The target is L-dopachrome isomerase from Unionidae: MTLTHVTVVLRTNVPPESIQKEFLSKMTTFISNLFGAETGNVVVELHTNIQMMRAGSTSPMINMNVHHNSDKVGTAKVELAGSIAQFLSREISMPFDRTQVLFFDTRKCS

The starting nanobody, numbered sequentially like the target, is: DVQLQESGGGLVQAGGSLRLSCAASGSVSDFIIMGWWRQAPGKEREFVARIANLKGPLLADSVKGRFTISIDSAENTLALQMNRLKPEDTAVYYCFATPRDVYWGQGTQVTVSS

Here is the predicted structure of the unmutated complex.
């Protein structure tokens, strides 16, 4: 039996004061429930105040890398990215069309 | 705040079926994900199933093919249909839902006798 592990790295140009202090714990719980991973197997890394531009604009944006060992991601990337974007829109007002989510299967990197 | 209330647990013989329900005080169409975790005595909580945005189910390997997760928007409930139950399915089943924060119900006991 292989336990699901997920590490998410978020990079955004918004300042840290626009993100509530509970964001790390809320994101941890959200990822835990989205992937079916115990919270002890979830890592959330948040980087704010990053100099970023997308489509010639420095408007609020976020890039999120999801490192996982789940065989359930490959057929569900669009759904998972949509759920994550909904969460970020609700929690930090991140525009849906300025949110990028990329998935990386860590089983291929051992 | 969202209030969640589980129902439908009970005692059932192995091979039997149960249907768990989770009633929500908020509209189920507003949740990003809803689902179930379970906890057997002396064990850590175990993921069972979740459904994302009313469309995308994910089930744990241990219940895949036996359990079905669904949302009834008309009844504003989340359901877990549990078929071909085994003694190892014995646990307290907790409903969860995520609008912004994660909210949990109080749990419903499922006991599967051999």
């Amino acid at each position: 039996m292989t336990l699901t592990h997920v590490t998410v790295v978020l990079r955004t140009n918004v300042p840290p004061e626009s993100i509530q202090k509970e964001f790390l714990s809320k994101m941890t719980t959200f990822i835990s429930n989205l992937f079916g991973a115990e919270t002890g197997n979830v890592v959330v890394e948040l980087h704010t105040n990053i100099q970023m531009m997308r489509a010639g604009s420095t408007s609020p944006m976020i890039n999120m890398n999801v490192h996982h060992n789940s065989d359930k991601v490959g057929t569900a990337k669009v759904e998972l990215a949509g759920s994550i974007a909904q969460f970020l829109s609700r929690e930090i007002s991140m525009p849906f069309d300025r949110t990028q989510v990329l998935f990386f299967d860590t089983r291929k990197c051992s | 705040d969202v209030q969640l209330q589980e129902s439908g647990g009970g005692l059932v013989q192995a091979g039997g079926s149960l249907r768990l329900s989770c009633a929500a005080s908020g509209s189920v169409s507003d949740f990003i994900i809803m689902g179930w975790w379970r906890q057997a005595p002396g064990k850590e909580r175990e993921f069972v199933a979740r459904i994302a945005n009313l469309k995308g189910p994910l089930l744990a390997d241990s219940v895949k093919g036996r359990f079905t997760i669904s949302i009834d928007s008309a009844e504003n409930t989340l359901a877990l249909q549990m078929n071909r139950l085994k003694p190892e399915d014995t646990a307290v089943y907790y409903c969860f839902a995520t609008p912004r924060d994660v909210y949990w119900g109080q749990g419903t006991q499922v006991t599967v006798s051999s």

Every effect described here rests on a computed structure and a computed assessment of its interface, not on a measurement.

What does D30→G/I33→M/R50→G/L59→F do to the starting nanobody? D30 makes a backbone hydrogen bond with the target's R90, I33 rests on its F30, N33 and L34, and L59 grazes its K72. R50 bonds to the target's L34 backbone and forms a salt bridge with E79.

The result is a large predicted loss, with no reliable binding pose. Glycine can supply neither of R50's polar contacts, which makes that replacement a likely contributor.

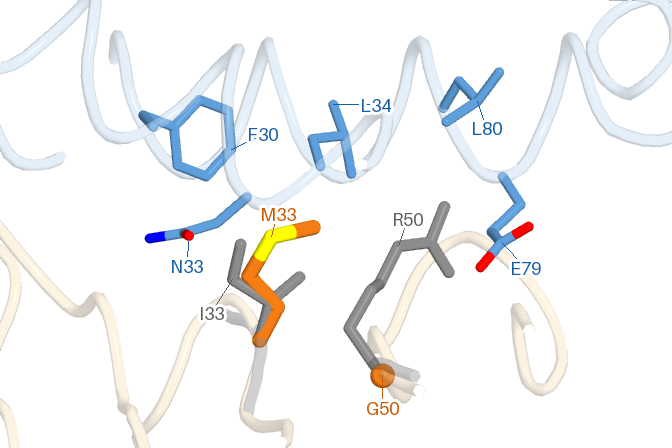
I33→M and R50→G laid onto the earlier pose near target F30, L34 and E79, with old side chains gray, new ones orange and target residues blue. Dashes in these pictures mark polar contacts in a single prediction; the text goes by what most predictions agree on, which may be fewer bonds.

How does A52→M/F96→T fare? In CDR2, A52 hardly reaches the target's E79 and S83, while F96 in CDR3 lies against its N33.

This round brings a predicted gain and becomes the running best. M52 packs against the target's E79 and L80, and T96 hydrogen-bonds to N33. The long, flexible methionine probably fills space that alanine leaves empty, though either replacement could be responsible.

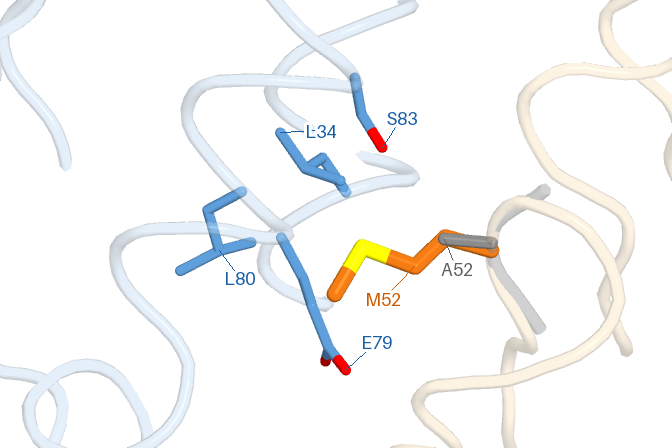
A52→M beside target L34, E79, L80 and S83.

What if phenylalanine returns, in L58→F/T96→F/V102→S? L58 sits against the target's F35 and K72, T96 bonds to N33, and V102 touches T29.

Another predicted gain follows, and all three replacements are carried forward. F58 and S102 keep their predecessors' partners, F96 trades the hydrogen bond for packing, and M52 now reaches the target's L34. A broader ring may suit F35 and the hydrocarbon stem of K72.

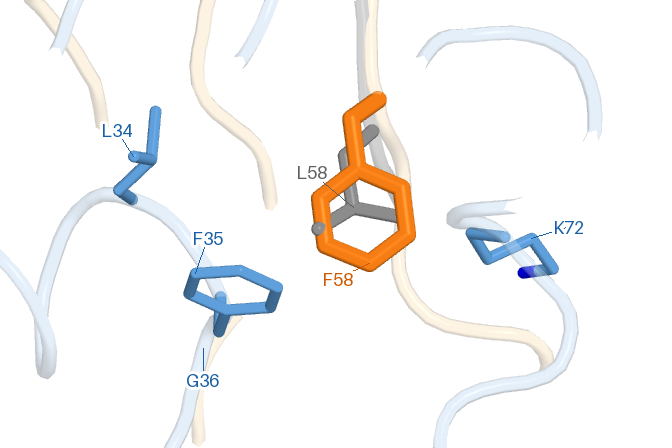
L58→F beside target F35 and K72.

Where does I32→P/R50→Y/R100→Y/D101→L lead? CDR1's I32 nestles among the target's F30, S83, Q86, F87 and R90, and R50 bonds to the L34 backbone. R100 and D101 form salt bridges with the target's E91 and K26, respectively.

It leads to a large predicted loss and no dependable pose. Both salt bridges become impossible and proline constrains CDR1, so there are several plausible causes.

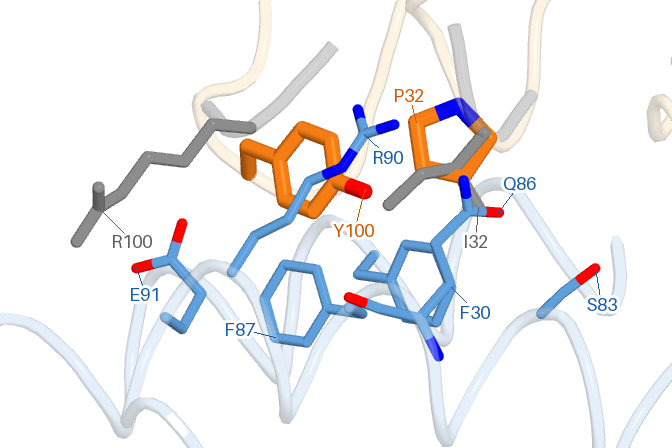
R100→Y and I32→P laid onto the earlier pose near target F87, R90 and E91.

And G56→D/F96→N/P99→S? G56 has no steady partner, F96 leans on the target's N33, and P99 makes a backbone hydrogen bond with R90.

The prediction is essentially unchanged, so the running best stays. D56 touches the target's E79, placing like charges together, while N96 and S99 make only faint contact. New hydrogen bonds from the binder's N53 and T98 to the target's S83 and N33 may compensate.

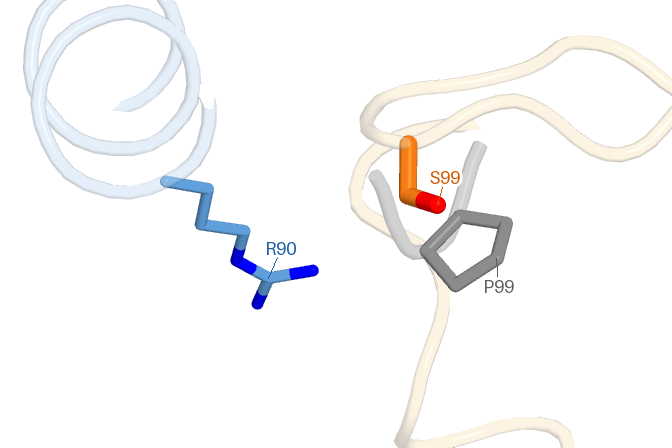
P99→S beside target R90.

What comes of I32→Y/P99→Q? Both residues meet the target's R90, and I32 also lies in the patch around F30, S83 and F87.

The predicted loss is large. Y32 retains the target's Q86, F87 and R90 but gives up F30 and S83, and Q99 lacks the backbone bond. Tyrosine may be too bulky to sit where isoleucine does.

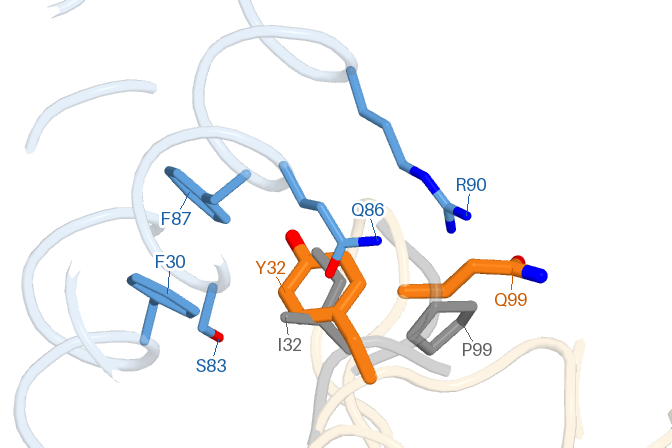
I32→Y and P99→Q near target F30, F87 and R90.

How about D30→R/I32→L/F58→M/L59→V? D30 bonds through backbone with the target's R90, I32 occupies the F30 and F87 patch, F58 covers F35 and K72, and L59 skims K72.

Here the answer is a predicted loss. The new residues mostly keep the old partners, but L32 misses the target's S83, and the binder's P99 and R100 lose their bonds with R90. Leucine's different branching might shift how the loops sit.

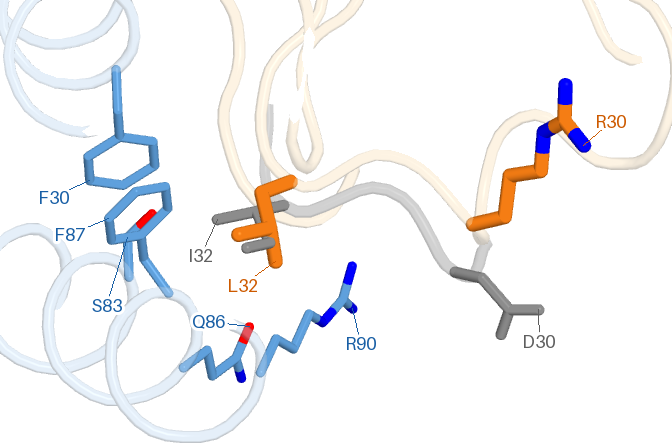
I32→L and D30→R near target F30, S83 and R90.

What should we expect from I32→V/R50→Y/F96→M/R100→Q? I32 contacts the target's F30 and F87, R50 its L34 backbone, F96 its N33, and R100 its R90 and E91.

No convincing pose emerges, a large predicted loss. Valine offers less nonpolar surface than isoleucine, and tyrosine probably cannot reproduce arginine's bond to the backbone, but neither effect is isolated.

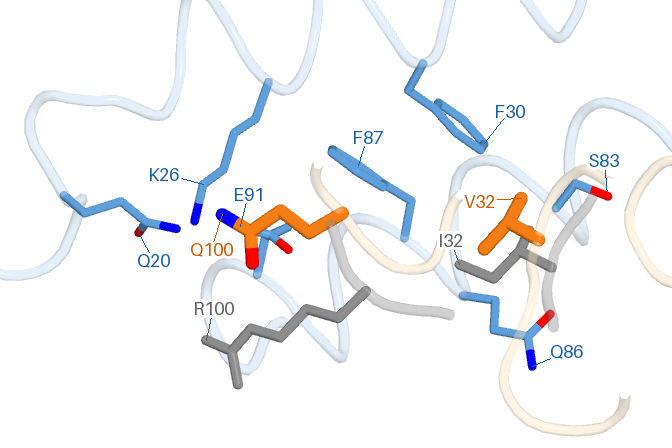
I32→V and R100→Q laid onto the earlier pose near target F30, F87 and E91.

What happens with D30→G/I32→V/R50→F/F58→S? D30 and I32 both meet the target's R90, R50 bonds to L34, and F58 rests on F35 and K72.

The outcome is a large predicted loss, with the pose left uncertain. Phenylalanine's side chain cannot donate R50's hydrogen bond, and smaller residues at 32 and 58 presumably weaken the packing on either side.

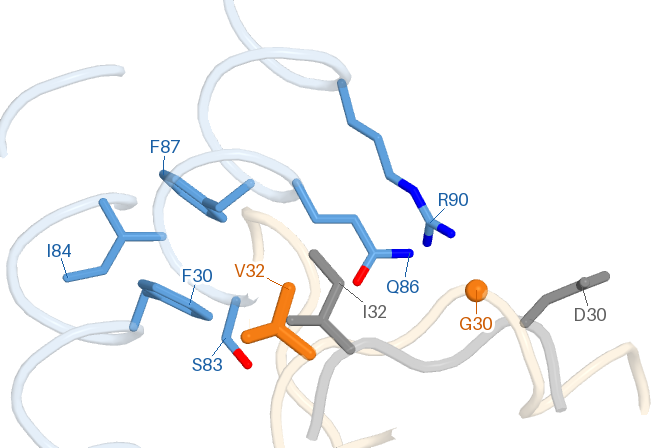
I32→V and D30→G laid onto the earlier pose near target F30, F87 and R90.

What does I33→L/G56→Y/P99→S/R100→V bring? I33 lies on the target's F30, N33 and L34, and G56 has no lasting contact. P99 and R100 both bond with the target's R90, and R100 also pairs with E91.

It brings a predicted gain and a new running best. L33 keeps the same partners, Y56 packs against the target's E79, S99 makes little contact, and V100 meets F87, R90 and E91. The binder's N53 and T98 gain hydrogen bonds to the target's Q86 and N33. Added packing and these bonds may outweigh the lost salt bridge, though the credit cannot be divided.

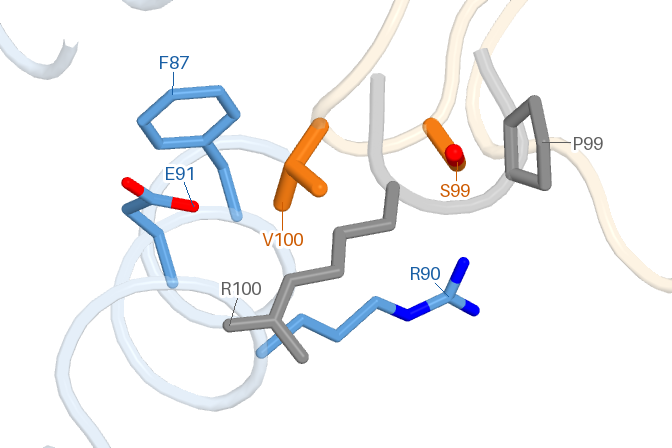
R100→V and P99→S beside target F87, R90 and E91.

Does M52→A/S102→A make a difference? M52 presses on the target's E79, L80 and S83, whereas S102 only brushes T29 and N33.

The prediction holds level, and the running best keeps both old residues. A52 gives up most of the packing, but the binder's R50 recovers its salt bridge with the target's E79. One contact may offset the other, so methionine appears dispensable in this setting.

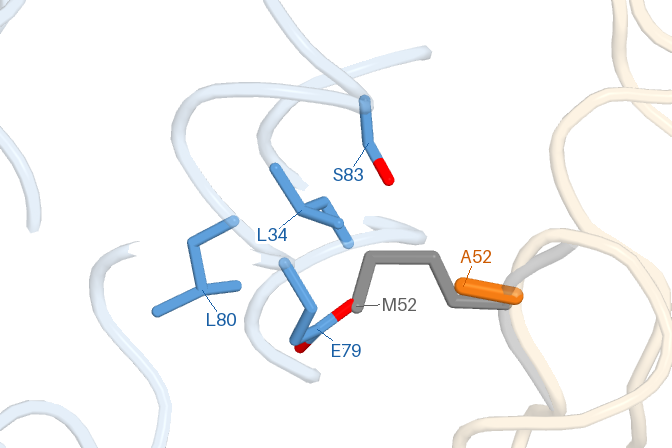
M52→A beside target E79, L80 and S83.

How does the interface respond to I32→T/N53→Q/F96→N/D101→P? I32 fills its largely nonpolar patch, N53 bonds to the target's Q86, F96 touches N33, and D101 pairs with K26.

It suffers a large predicted loss, and no pose is trustworthy. N96 was tolerated earlier, so suspicion falls more on a polar threonine at 32, the longer side chain at 53, or a proline that removes the salt bridge.

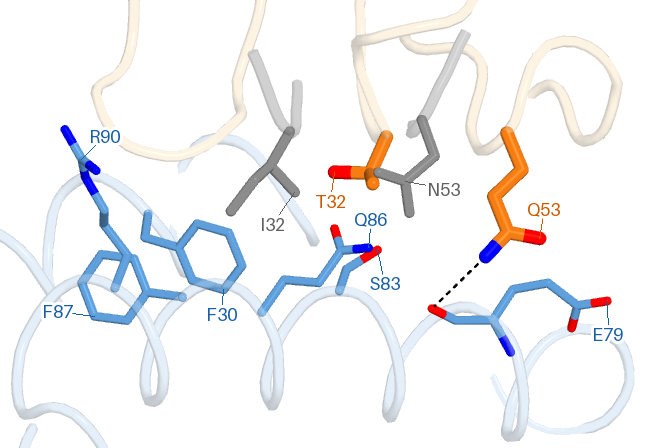
I32→T and N53→Q near target F30, Q86 and F87.

What of L33→Y/F58→K/F96→D/S99→W? L33 and F96 share the target's N33, F58 lies on F35 and K72, and S99 lightly touches F30, F87 and R90.

A large predicted loss results, without a settled pose. Big rings at 33 and 99 could crowd the target's helices, and K58 would face the like charge of its K72.

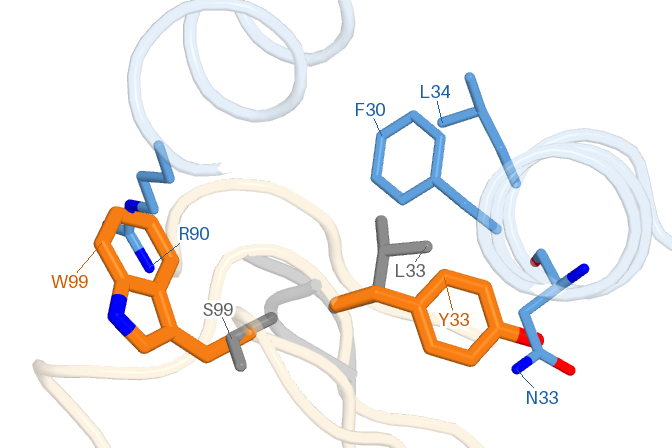
L33→Y and S99→W laid onto the earlier pose near target F30, N33 and R90.

Within CDR3 alone, what does T98→L/V100→D do? T98 packs against the target's F30 and bonds to N33, while V100 contacts F87, R90 and E91.

This pair gives a large predicted loss. L98 reaches the target's T29, F30 and F87 but cannot keep the hydrogen bond, and D100 trades packing for a negative charge beside E91. Repulsion and the missing bond probably outweigh the extra nonpolar contact.

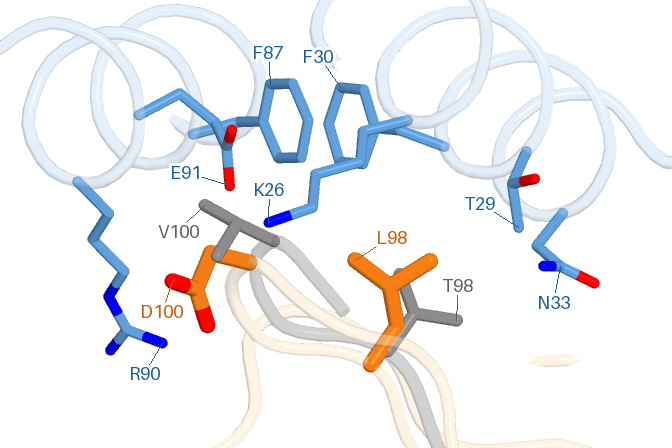
V100→D and T98→L near target F30, N33 and E91.

And in CDR2, N53→K/Y56→K/F58→E? N53 bonds to the target's Q86, Y56 lies against E79, and F58 covers F35 and K72.

Again the predicted loss is large, and no firm pose is found. K56 and E58 look complementary to the target's E79 and K72, but exposed charge pairs compete with water and may not repay the removal of both rings.

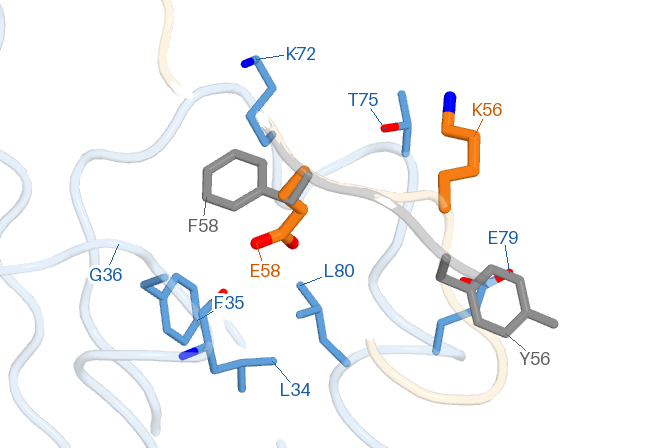
F58→E and Y56→K laid onto the earlier pose near target F35, K72 and E79.

What follows from D30→R/F96→I/S102→W? D30 has its backbone bond with the target's R90, F96 rests on N33, and S102 grazes T29 and N33.

The variant has no credible pose, making this a large predicted loss. Tryptophan may not fit beside the target's helix, and R30 would put positive charge near its R90, but there are no reliable contacts to confirm either idea.

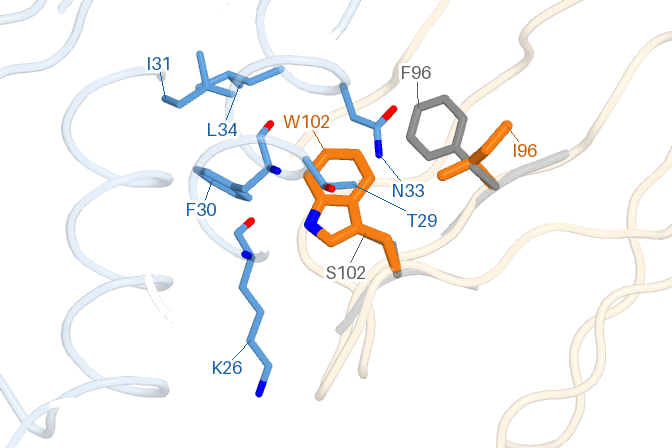
S102→W and F96→I laid onto the earlier pose near target T29 and N33.

How does I32→L/R50→Q/S99→V/V100→W compare? I32 sits against the target's F30, S83 and F87, R50 bonds to L34, S99 is loosely engaged near R90, and V100 meets F87, R90 and E91.

Against the running best, it is a large predicted loss. Q50 preserves the bond to the target's L34 and V99 adds a backbone bond with R90. However, L32 loses F30 and S83, W100 loses F87, and the binder's D61 no longer pairs with the target's K72. A poorer fit around the target's phenylalanines is a plausible explanation.

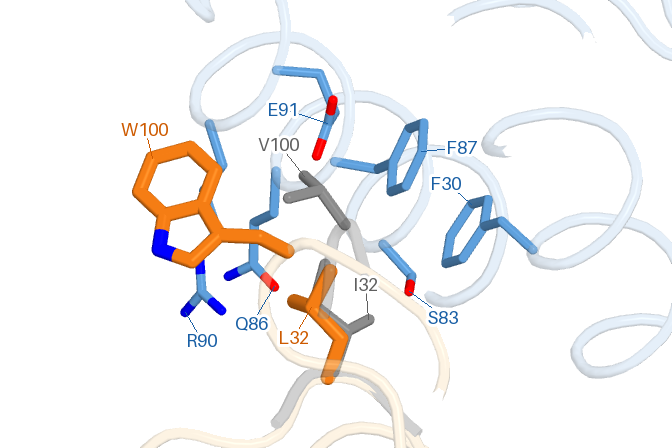
I32→L and V100→W near target F30, F87 and R90.

What is the effect of Y56→Q/F96→W/V100→Y/S102→T? Y56 touches the target's E79, F96 its N33, and V100 its F87, R90 and E91, while S102 skirts T29.

The round ends in a large predicted loss. Q56, W96 and T102 contact the same sites, and Y100 bonds to the target's E91 but leaves F87. The binder's T98 loses its hold on the target's F30 and N33, suggesting that the larger rings displace CDR3.

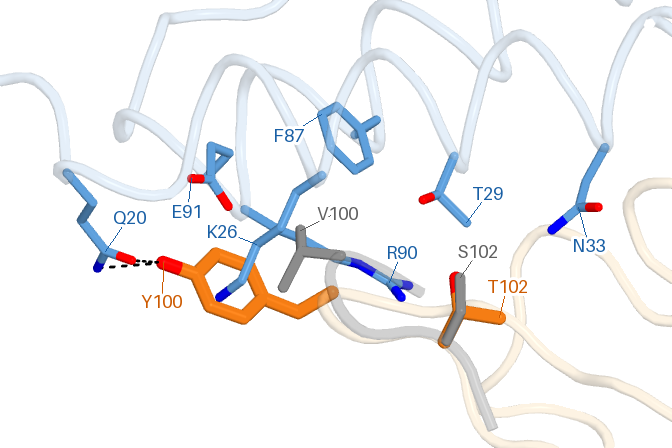
V100→Y and S102→T near target T29, F87 and E91.

The best design overall comes from round ten, a large predicted gain over the start with a confidently modelled interface. It carries I33→L/A52→M/G56→Y/L58→F/P99→S/R100→V/V102→S: DVQLQESGGGLVQAGGSLRLSCAASGSVSDFILMGWWRQAPGKEREFVARIMNLKYPFLADSVKGRFTISIDSAENTLALQMNRLKPEDTAVYYCFATSVDSYWGQGTQVTVSS

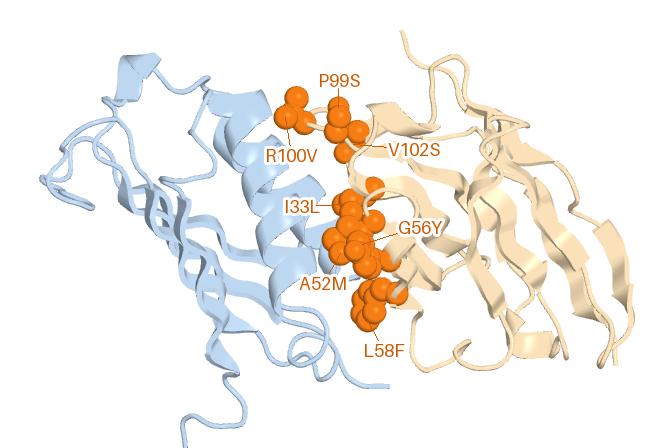
The final complex, with the target pale blue, the binder pale orange and side chains differing from the start as orange spheres.

So what does this target want? The predictions favor moderately sized nonpolar side chains against its F30, L34 and F87: isoleucine at binder position 32, leucine or isoleucine at 33, and valine at 100. They favor arginine at 50 for the target's L34 backbone, and rings at 56 and 58 against its E79 and F35. Around this core, the binder's W37 and T98 hydrogen-bond to the target's N33, N53 bonds to Q86, and D61 and D101 pair with K72 and K26. Positions 52 and 102 accept alanine together, and 96 tolerates threonine or asparagine in some settings.

The predictions argue against replacing I32 or R50, since every round that does so loses ground. They also disfavor large rings at 100, negative charge there beside the target's E91, and charged residues at 58. Because replacements always come in groups, these preferences remain inferences from the pattern.